# Editing a nanobody against a Sedimenticola DUF971 protein

The starting design is a nanobody (VHH) modelled against a surface made mostly of strands on a DUF971 domain-containing protein from Sedimenticola. Every structure and outcome here is computed, and none is measured.

Target sequence: MEKNPKPTDIILHQQAHTLELVFDNGKRFNLSWEYLRTFSPSKEVRARFGKERILVLDKQDVVLEQMKPIGNYALKLYFSDGHNSGLYDWRFLYELGVNQEQYWQDHLDRVAKLPAR

Starting nanobody: QVQLVESGGGSVQAGGSLRLSCAASGTTDSIIIAGWFRQAPGKEREGVAALIDQLGRSYYADSVKGRFTVSLDNAKNTVYLQMNSLKPEDTALYYCAAANFAIKDKLAVSGFSYWGQGTQVTVSA

Computed backbone of the complex, before any changes:
Amino acid sequence: MEKNPKPTDIILHQQAHTLELVFDNGKRFNLSWEYLRTFSPSKEVRARFGKERILVLDKQDVVLEQMKPIGNYALKLYFSDGHNSGLYDWRFLYELGVNQEQYWQDHLDRVAKLPAR
Amino acid sequence: QVQLVESGGGSVQAGGSLRLSCAASGTTDSIIIAGWFRQAPGKEREGVAALIDQLGRSYYADSVKGRFTVSLDNAKNTVYLQMNSLKPEDTALYYCAAANFAIKDKLAVSGFSYWGQGTQVTVSA
Repeated sequence: MEKNPKPTDIILHQQAHTLELVFDNGKRFNLSWEYLRTFSPSKEVRARFGKERILVLDKQDVVLEQMKPIGNYALKLYFSDGHNSGLYDWRFLYELGVNQEQYWQDHLDRVAKLPAR
Repeated sequence: QVQLVESGGGSVQAGGSLRLSCAASGTTDSIIIAGWFRQAPGKEREGVAALIDQLGRSYYADSVKGRFTVSLDNAKNTVYLQMNSLKPEDTALYYCAAANFAIKDKLAVSGFSYWGQGTQVTVSA
């Protein structure tokens, strides 16, 4: 993708527990707070040097408590479990939106392979 | 914790102009949306203009489109409302407002958490 996607709208849905983003190419995504937390881009979660991304579990009840704008290019998200180290730039948010179905299925597949909990 | 202080209100003849200012202090780096509301005597508070600076987007009530402009000076943490071609029906107490989240209706009172005490604008015929 040669252009950075730019949002034209940001909408918090308190009752649905989603963050809605509309981008300048007309695409619209509803990203659940659970999904955003599960795929946080923080160092604690990101894949490094051939390692798989850290498997983040049990975030179905997490609440998005605060957002902080970072320049004109990103949001820092603050979650009720204390996690606030992820910087969500517009390209990453767009990637999460476009790949939502696949990324969530991959997450569920990884969870299903874990030993009994 | 955000504090908002309005200034710039006053009396003006119809057709005139005023610029309102709203100085923000406190944890202002968490503000996503800022805006202006007004309340005329005997009426409900209504949204006038709002700005999501990170998106470069402004929102206006139909009654003020083309006449009012909302803007932000980041260096001063100050939101402005430039009001041109004023009409007697613009007479109201004007409030600055801000929030850490935006909802779908950018001009709804329920979408805003921080409020100033208001500045009076009076437009005489």

Residues are numbered sequentially along each chain, not by an antibody scheme.

All three binding loops (CDRs) reach the target. In CDR1, Asp29 forms a salt bridge with target Lys68, Ser30 hydrogen-bonds to target Gln66, and Ile32 rests on target Met67 and Pro69. In CDR2, Gln54 lies against target Pro69, Asn72 and Trp90, while Leu55 covers target Pro7, Asp9 and Ile10.

In CDR3, Phe101 spans target Leu12 and Leu64 through Met67, and Ala102 shares a backbone hydrogen bond with that same Leu12. Lys104 leans on target Ile11, and Lys106 pairs with target Asp9.

Each variant is made from the incumbent, the best design so far, and compared with it.

## 1. I32Y + I103A

What happens with a tyrosine in CDR1 and an alanine in CDR3?

Prediction: The variant scores far below the incumbent, and the model cannot place it reliably. Ile32 sits against target Met67 and Pro69, whereas Ile103 only grazes target Ile11 and Leu12. Crowding by tyrosine is plausible, but the edits are not separated.

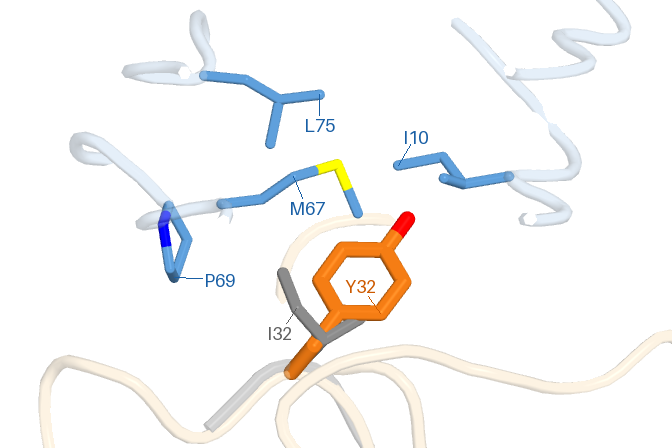
I32Y is overlaid on the incumbent's pose near target Met67 and Pro69, with the old side chain gray, the new one orange and target residues blue. These views use one predicted model apiece and draw its polar contacts as dashes; some don't hold up in repeat predictions, and the text doesn't count them.

## 2. L55M + K104T

How does methionine in CDR2 fare alongside threonine in CDR3?

Prediction: This is a far poorer predicted binder, with no dependable binding geometry. Leu55 covers target Pro7, Asp9 and Ile10, and Lys104 meets target Ile11. Either the more flexible methionine or the shorter threonine could loosen that fit.

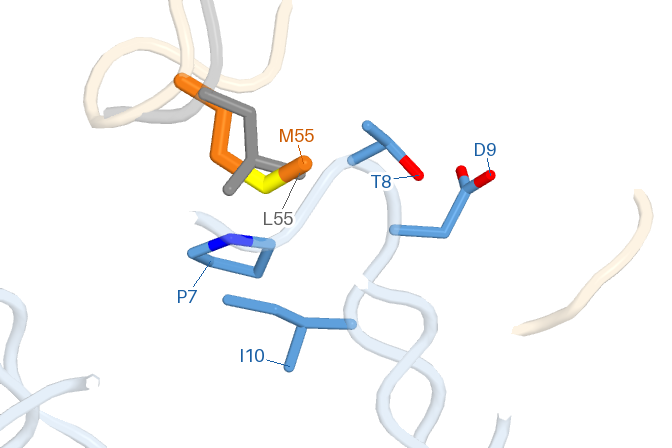
L55M is shown beside target Pro7, Thr8, Asp9 and Ile10.

## 3. I32G

What follows from removing the side chain at binder position 32?

Prediction: By the model, the variant is much less likely to bind, and its placement is uncertain. Glycine has nothing to lay against target Met67 and Pro69, and it makes the backbone more flexible. This single edit suggests that isoleucine's nonpolar bulk matters.

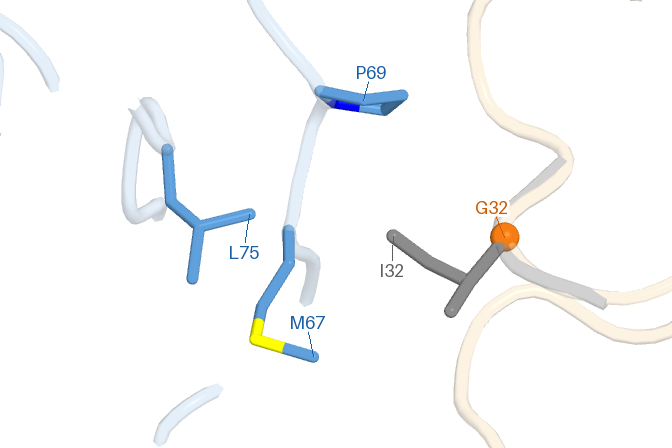
I32G is overlaid on the incumbent's pose near target Met67, Pro69 and Leu75.

## 4. F101V + I103M

How do valine and methionine compare with the original CDR3 residues?

Prediction: The pair underperforms heavily in silico, leaving no trustworthy pose. Valine probably cannot stretch from target Leu12 to Leu64 through Met67 as the Phe101 ring does. The edit at the lightly engaged Ile103 may also contribute.

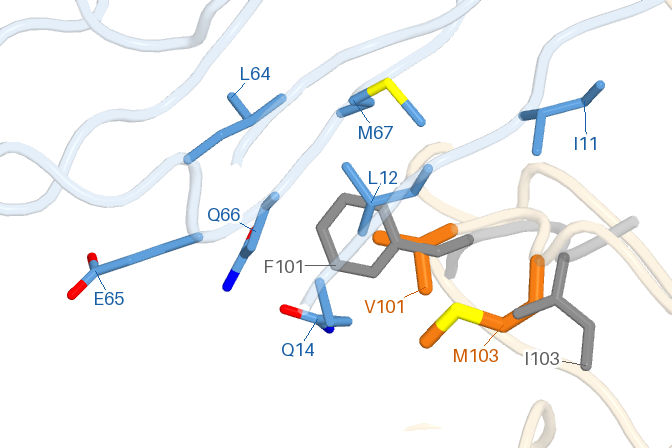
F101V + I103M is shown with target Ile11, Leu12, Gln14 and Leu64 through Met67.

## 5. S30N + L55F

What do an amide in CDR1 and an aromatic ring in CDR2 do?

Prediction: They are predicted to destabilize the complex. Asn30 keeps serine's hydrogen bond to target Gln66. Phe55 retains leucine's partners and adds target Thr8 and Trp90. These contacts do not explain the decline, a reminder that touching more need not mean fitting better.

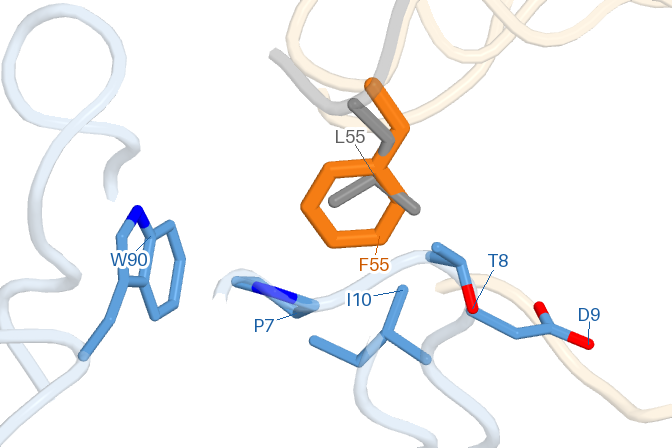
L55F is shown with target Pro7 through Ile10 and Trp90.

## 6. A102I

What if this CDR3 alanine becomes a larger, branched residue?

Prediction: The variant falls far below the incumbent in silico. The backbone hydrogen bond to target Leu12 survives, but binder Phe101 loses target Leu12 and Leu64, and binder Ser30 loses its bond to target Gln66. The extra bulk seems to shift other parts of the interface.

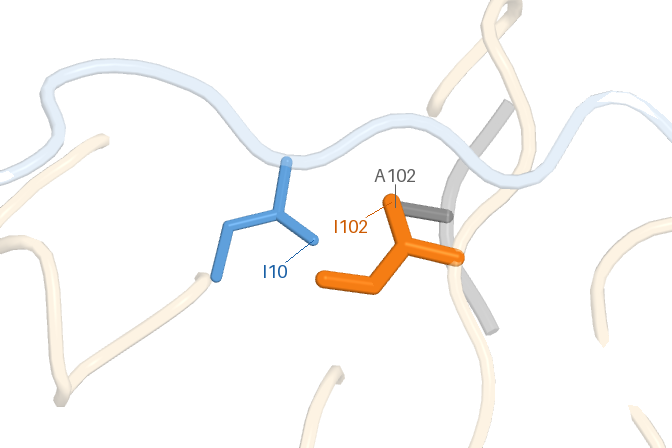
A102I is shown beside target Ile10.

## 7. I32V + L55S

How does the design respond to smaller side chains in CDR1 and CDR2?

Prediction: It becomes a much poorer predicted binder, with no settled position on the target. Valine offers target Met67 and Pro69 less surface, and serine replaces the nonpolar cover over target Pro7, Asp9 and Ile10. Either edit could be responsible.

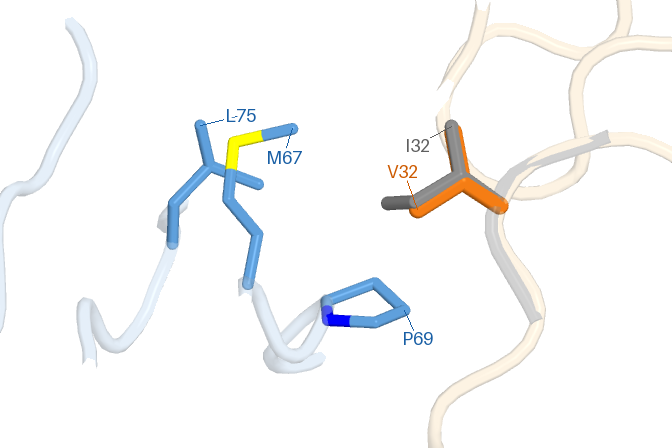
I32V is overlaid on the incumbent's pose near target Met67, Pro69 and Leu75.

## 8. R57G

What comes of exchanging a CDR2 arginine for glycine?

Prediction: The edit is predicted to destabilize the complex greatly, and no reliable arrangement emerges. Arg57 only brushes target Thr8, so contacts do not account for this. Glycine may loosen the loop.

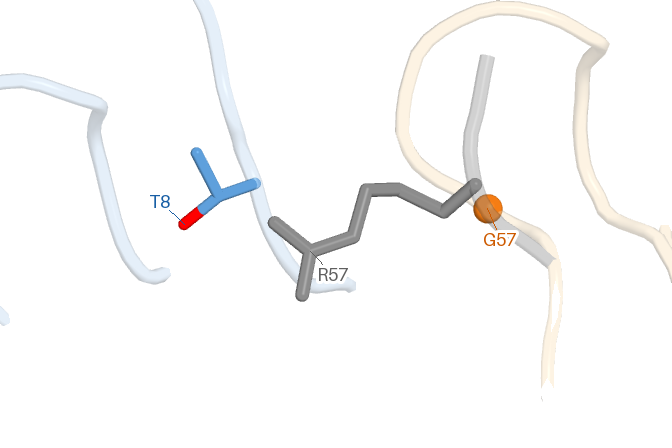
R57G is overlaid on the incumbent's pose beside target Thr8.

## 9. F101Q

How does glutamine compare with phenylalanine in CDR3?

Prediction: Binding is far less likely, by the model, which cannot seat the variant with confidence. Phe101 lies across a patch that includes target Leu12, Leu64 and Met67. A flexible, polar amide probably suits those nonpolar residues less than a broad ring does.

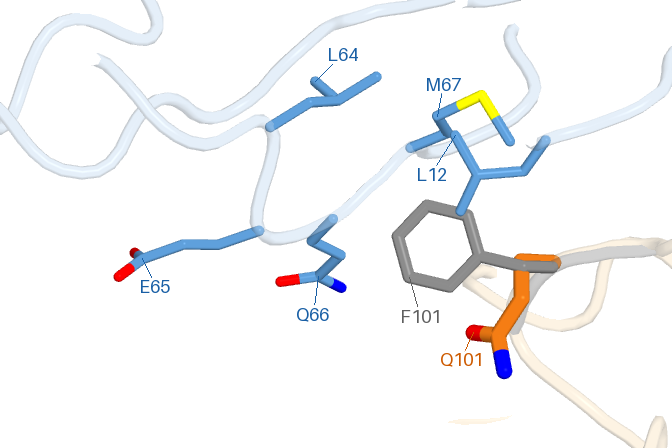
F101Q is shown with target Leu12 and Leu64 through Met67.

## 10. Q54T + K104R

What results from threonine in CDR2 together with arginine in CDR3?

Prediction: The variant outperforms the incumbent in silico, and both edits carry forward. Thr54 keeps target Pro69 and the hydrogen bond to the Gly71 backbone, but gives up target Asn72, Trp90 and the bond to the Ala74 backbone. Arg104 still meets target Ile11 and adds a salt bridge to target Glu20, despite the like charge of target Arg28 nearby. That bridge may drive the gain, though neither edit is tested alone.

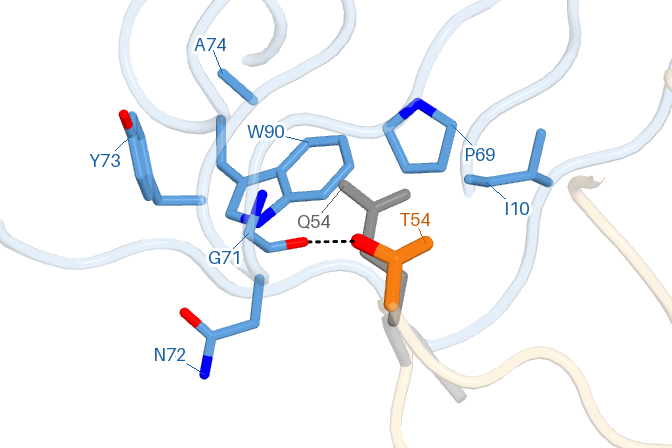
Q54T is shown among target Pro69, Gly71, Asn72, Ala74 and Trp90.

## 11. R57N

What does asparagine do in place of the CDR2 arginine?

Prediction: It scores below the incumbent. Asn57 turns a glancing contact with target Thr8 into a hydrogen bond to its backbone, so the contacts leave the loss unexplained.

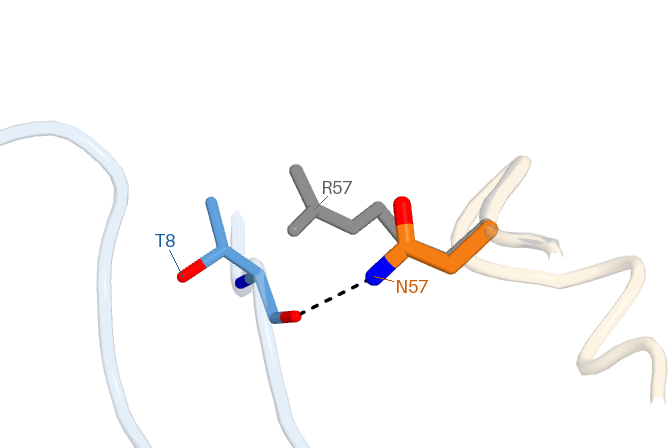
R57N is shown beside target Thr8.

## 12. T54M

How does a longer, nonpolar side chain fare at binder position 54?

Prediction: Methionine is predicted to stabilize the complex, and this variant becomes the incumbent. Met54 gives up the hydrogen bond to target Gly71 but keeps target Pro69 and reaches Asn72, Leu75 and Trp90. Binder Arg57 also settles against target Thr8. Filling this largely nonpolar patch appears to be worth more than the lost bond.

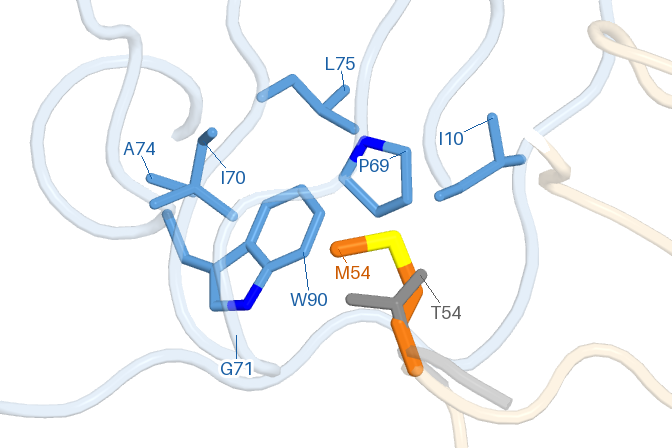
T54M is shown among target Pro69, Gly71, Leu75 and Trp90.

## 13. I103R

What happens when a CDR3 isoleucine gives way to a positive charge?

Prediction: The variant scores about level with the incumbent and is not kept. Arg103 skims target Ile11 and Leu12, as isoleucine does, and also Gln14. Binder Ser30 gains contact with target Gln66, while binder Lys106 loses its hydrogen bond to target Ile10. Position 103 seems peripheral.

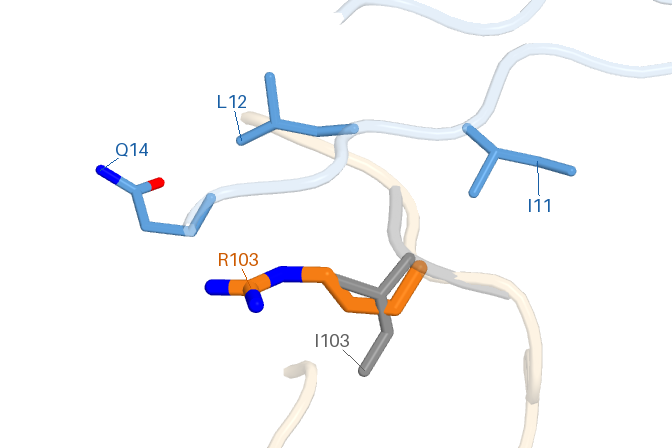
I103R is shown near target Ile11, Leu12 and Gln14.

## 14. D29R + K106G

What is the effect of reversing a CDR1 charge and removing one from CDR3?

Prediction: The variant underperforms by a wide margin in silico, and its pose is unresolved. Arginine replaces the acidic partner of target Lys68. Glycine cannot reproduce lysine's salt bridge to target Asp9 or its bond to the target Ile10 backbone. Lost charge pairing is a likely cause, with each edit's share unknown.

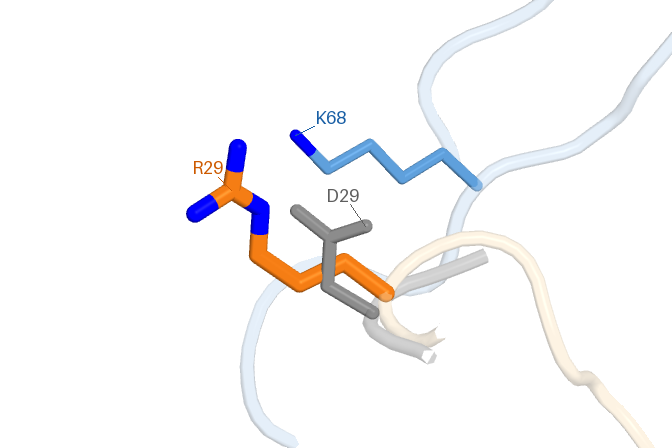
D29R is shown beside target Lys68.

## 15. L55I + R57I

How does CDR2 fare with isoleucine at both positions?

Prediction: The result is a poorer predicted binder. Ile55 keeps leucine's partners and adds target Thr8, which Ile57 touches as arginine does. Binder Met54 gains target Ile10 and loses target Asn72. These small shifts offer no clear explanation.

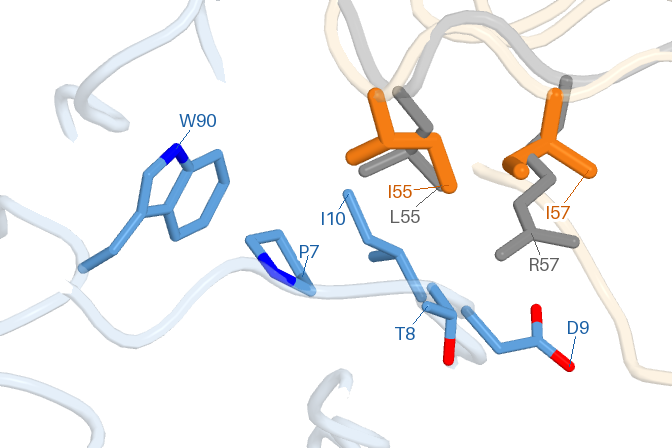
L55I + R57I is shown with target Pro7 through Ile10 and Trp90.

## 16. I32N

What if the CDR1 isoleucine at position 32 becomes a polar residue of similar size?

Prediction: The model makes this variant less likely to bind. Asn32 stays against target Met67 and bonds to its backbone, but loses target Pro69. Binder Arg57 and Asn100 gain hydrogen bonds to the target backbone at Thr8 and Met67, respectively. Meanwhile binder Met54 loses target Asn72 and Trp90, and binder Lys106 loses its bond to target Ile10. The new polar contacts apparently fail to repay these losses.

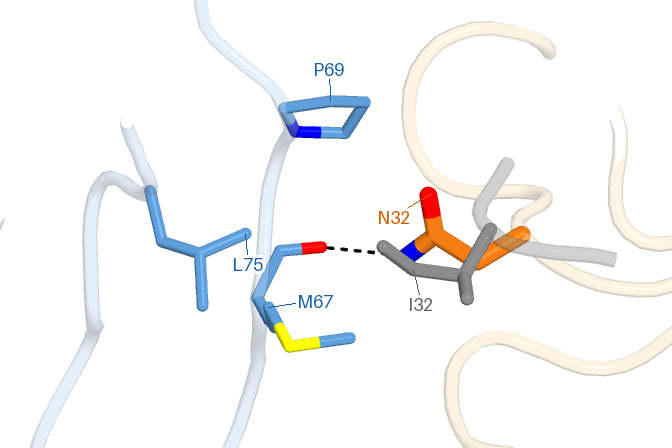
I32N is shown near target Met67, Pro69 and Leu75.

## The resulting design

The best design is variant 12, which differs from the start by Q54M + K104R. It scores far above the starting design, and its interface is predicted with confidence.

Final nanobody: QVQLVESGGGSVQAGGSLRLSCAASGTTDSIIIAGWFRQAPGKEREGVAALIDMLGRSYYADSVKGRFTVSLDNAKNTVYLQMNSLKPEDTALYYCAAANFAIRDKLAVSGFSYWGQGTQVTVSA

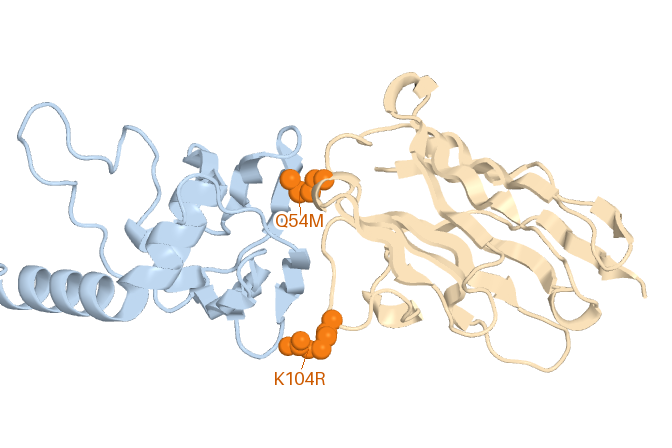
The final complex is shown with the target pale blue, the binder pale orange and the side chains changed by Q54M + K104R as orange spheres.

## What this target wants from a binder

The predictions favor fitted nonpolar side chains: isoleucine at binder position 32 against target Met67 and Pro69, methionine at 54 against target Pro69, Leu75 and Trp90, and phenylalanine at 101 across target Leu12, Leu64 and Met67. Leucine remains the choice at 55, although its replacements all come with a second edit.

They also favor complementary charges, with binder Asp29, Arg104 and Lys106 facing target Lys68, Glu20 and Asp9, respectively. This evidence likewise comes from paired edits. Binder position 102 does better with small alanine than with isoleucine, and Arg57 is worth keeping despite its modest contact. Position 103 tolerates arginine without gain.

The predictions argue against glycine at binder position 32 or 57, added bulk at 102, and polar replacements at 32 or 101. An extra hydrogen bond or contact does not by itself make a better predicted binder.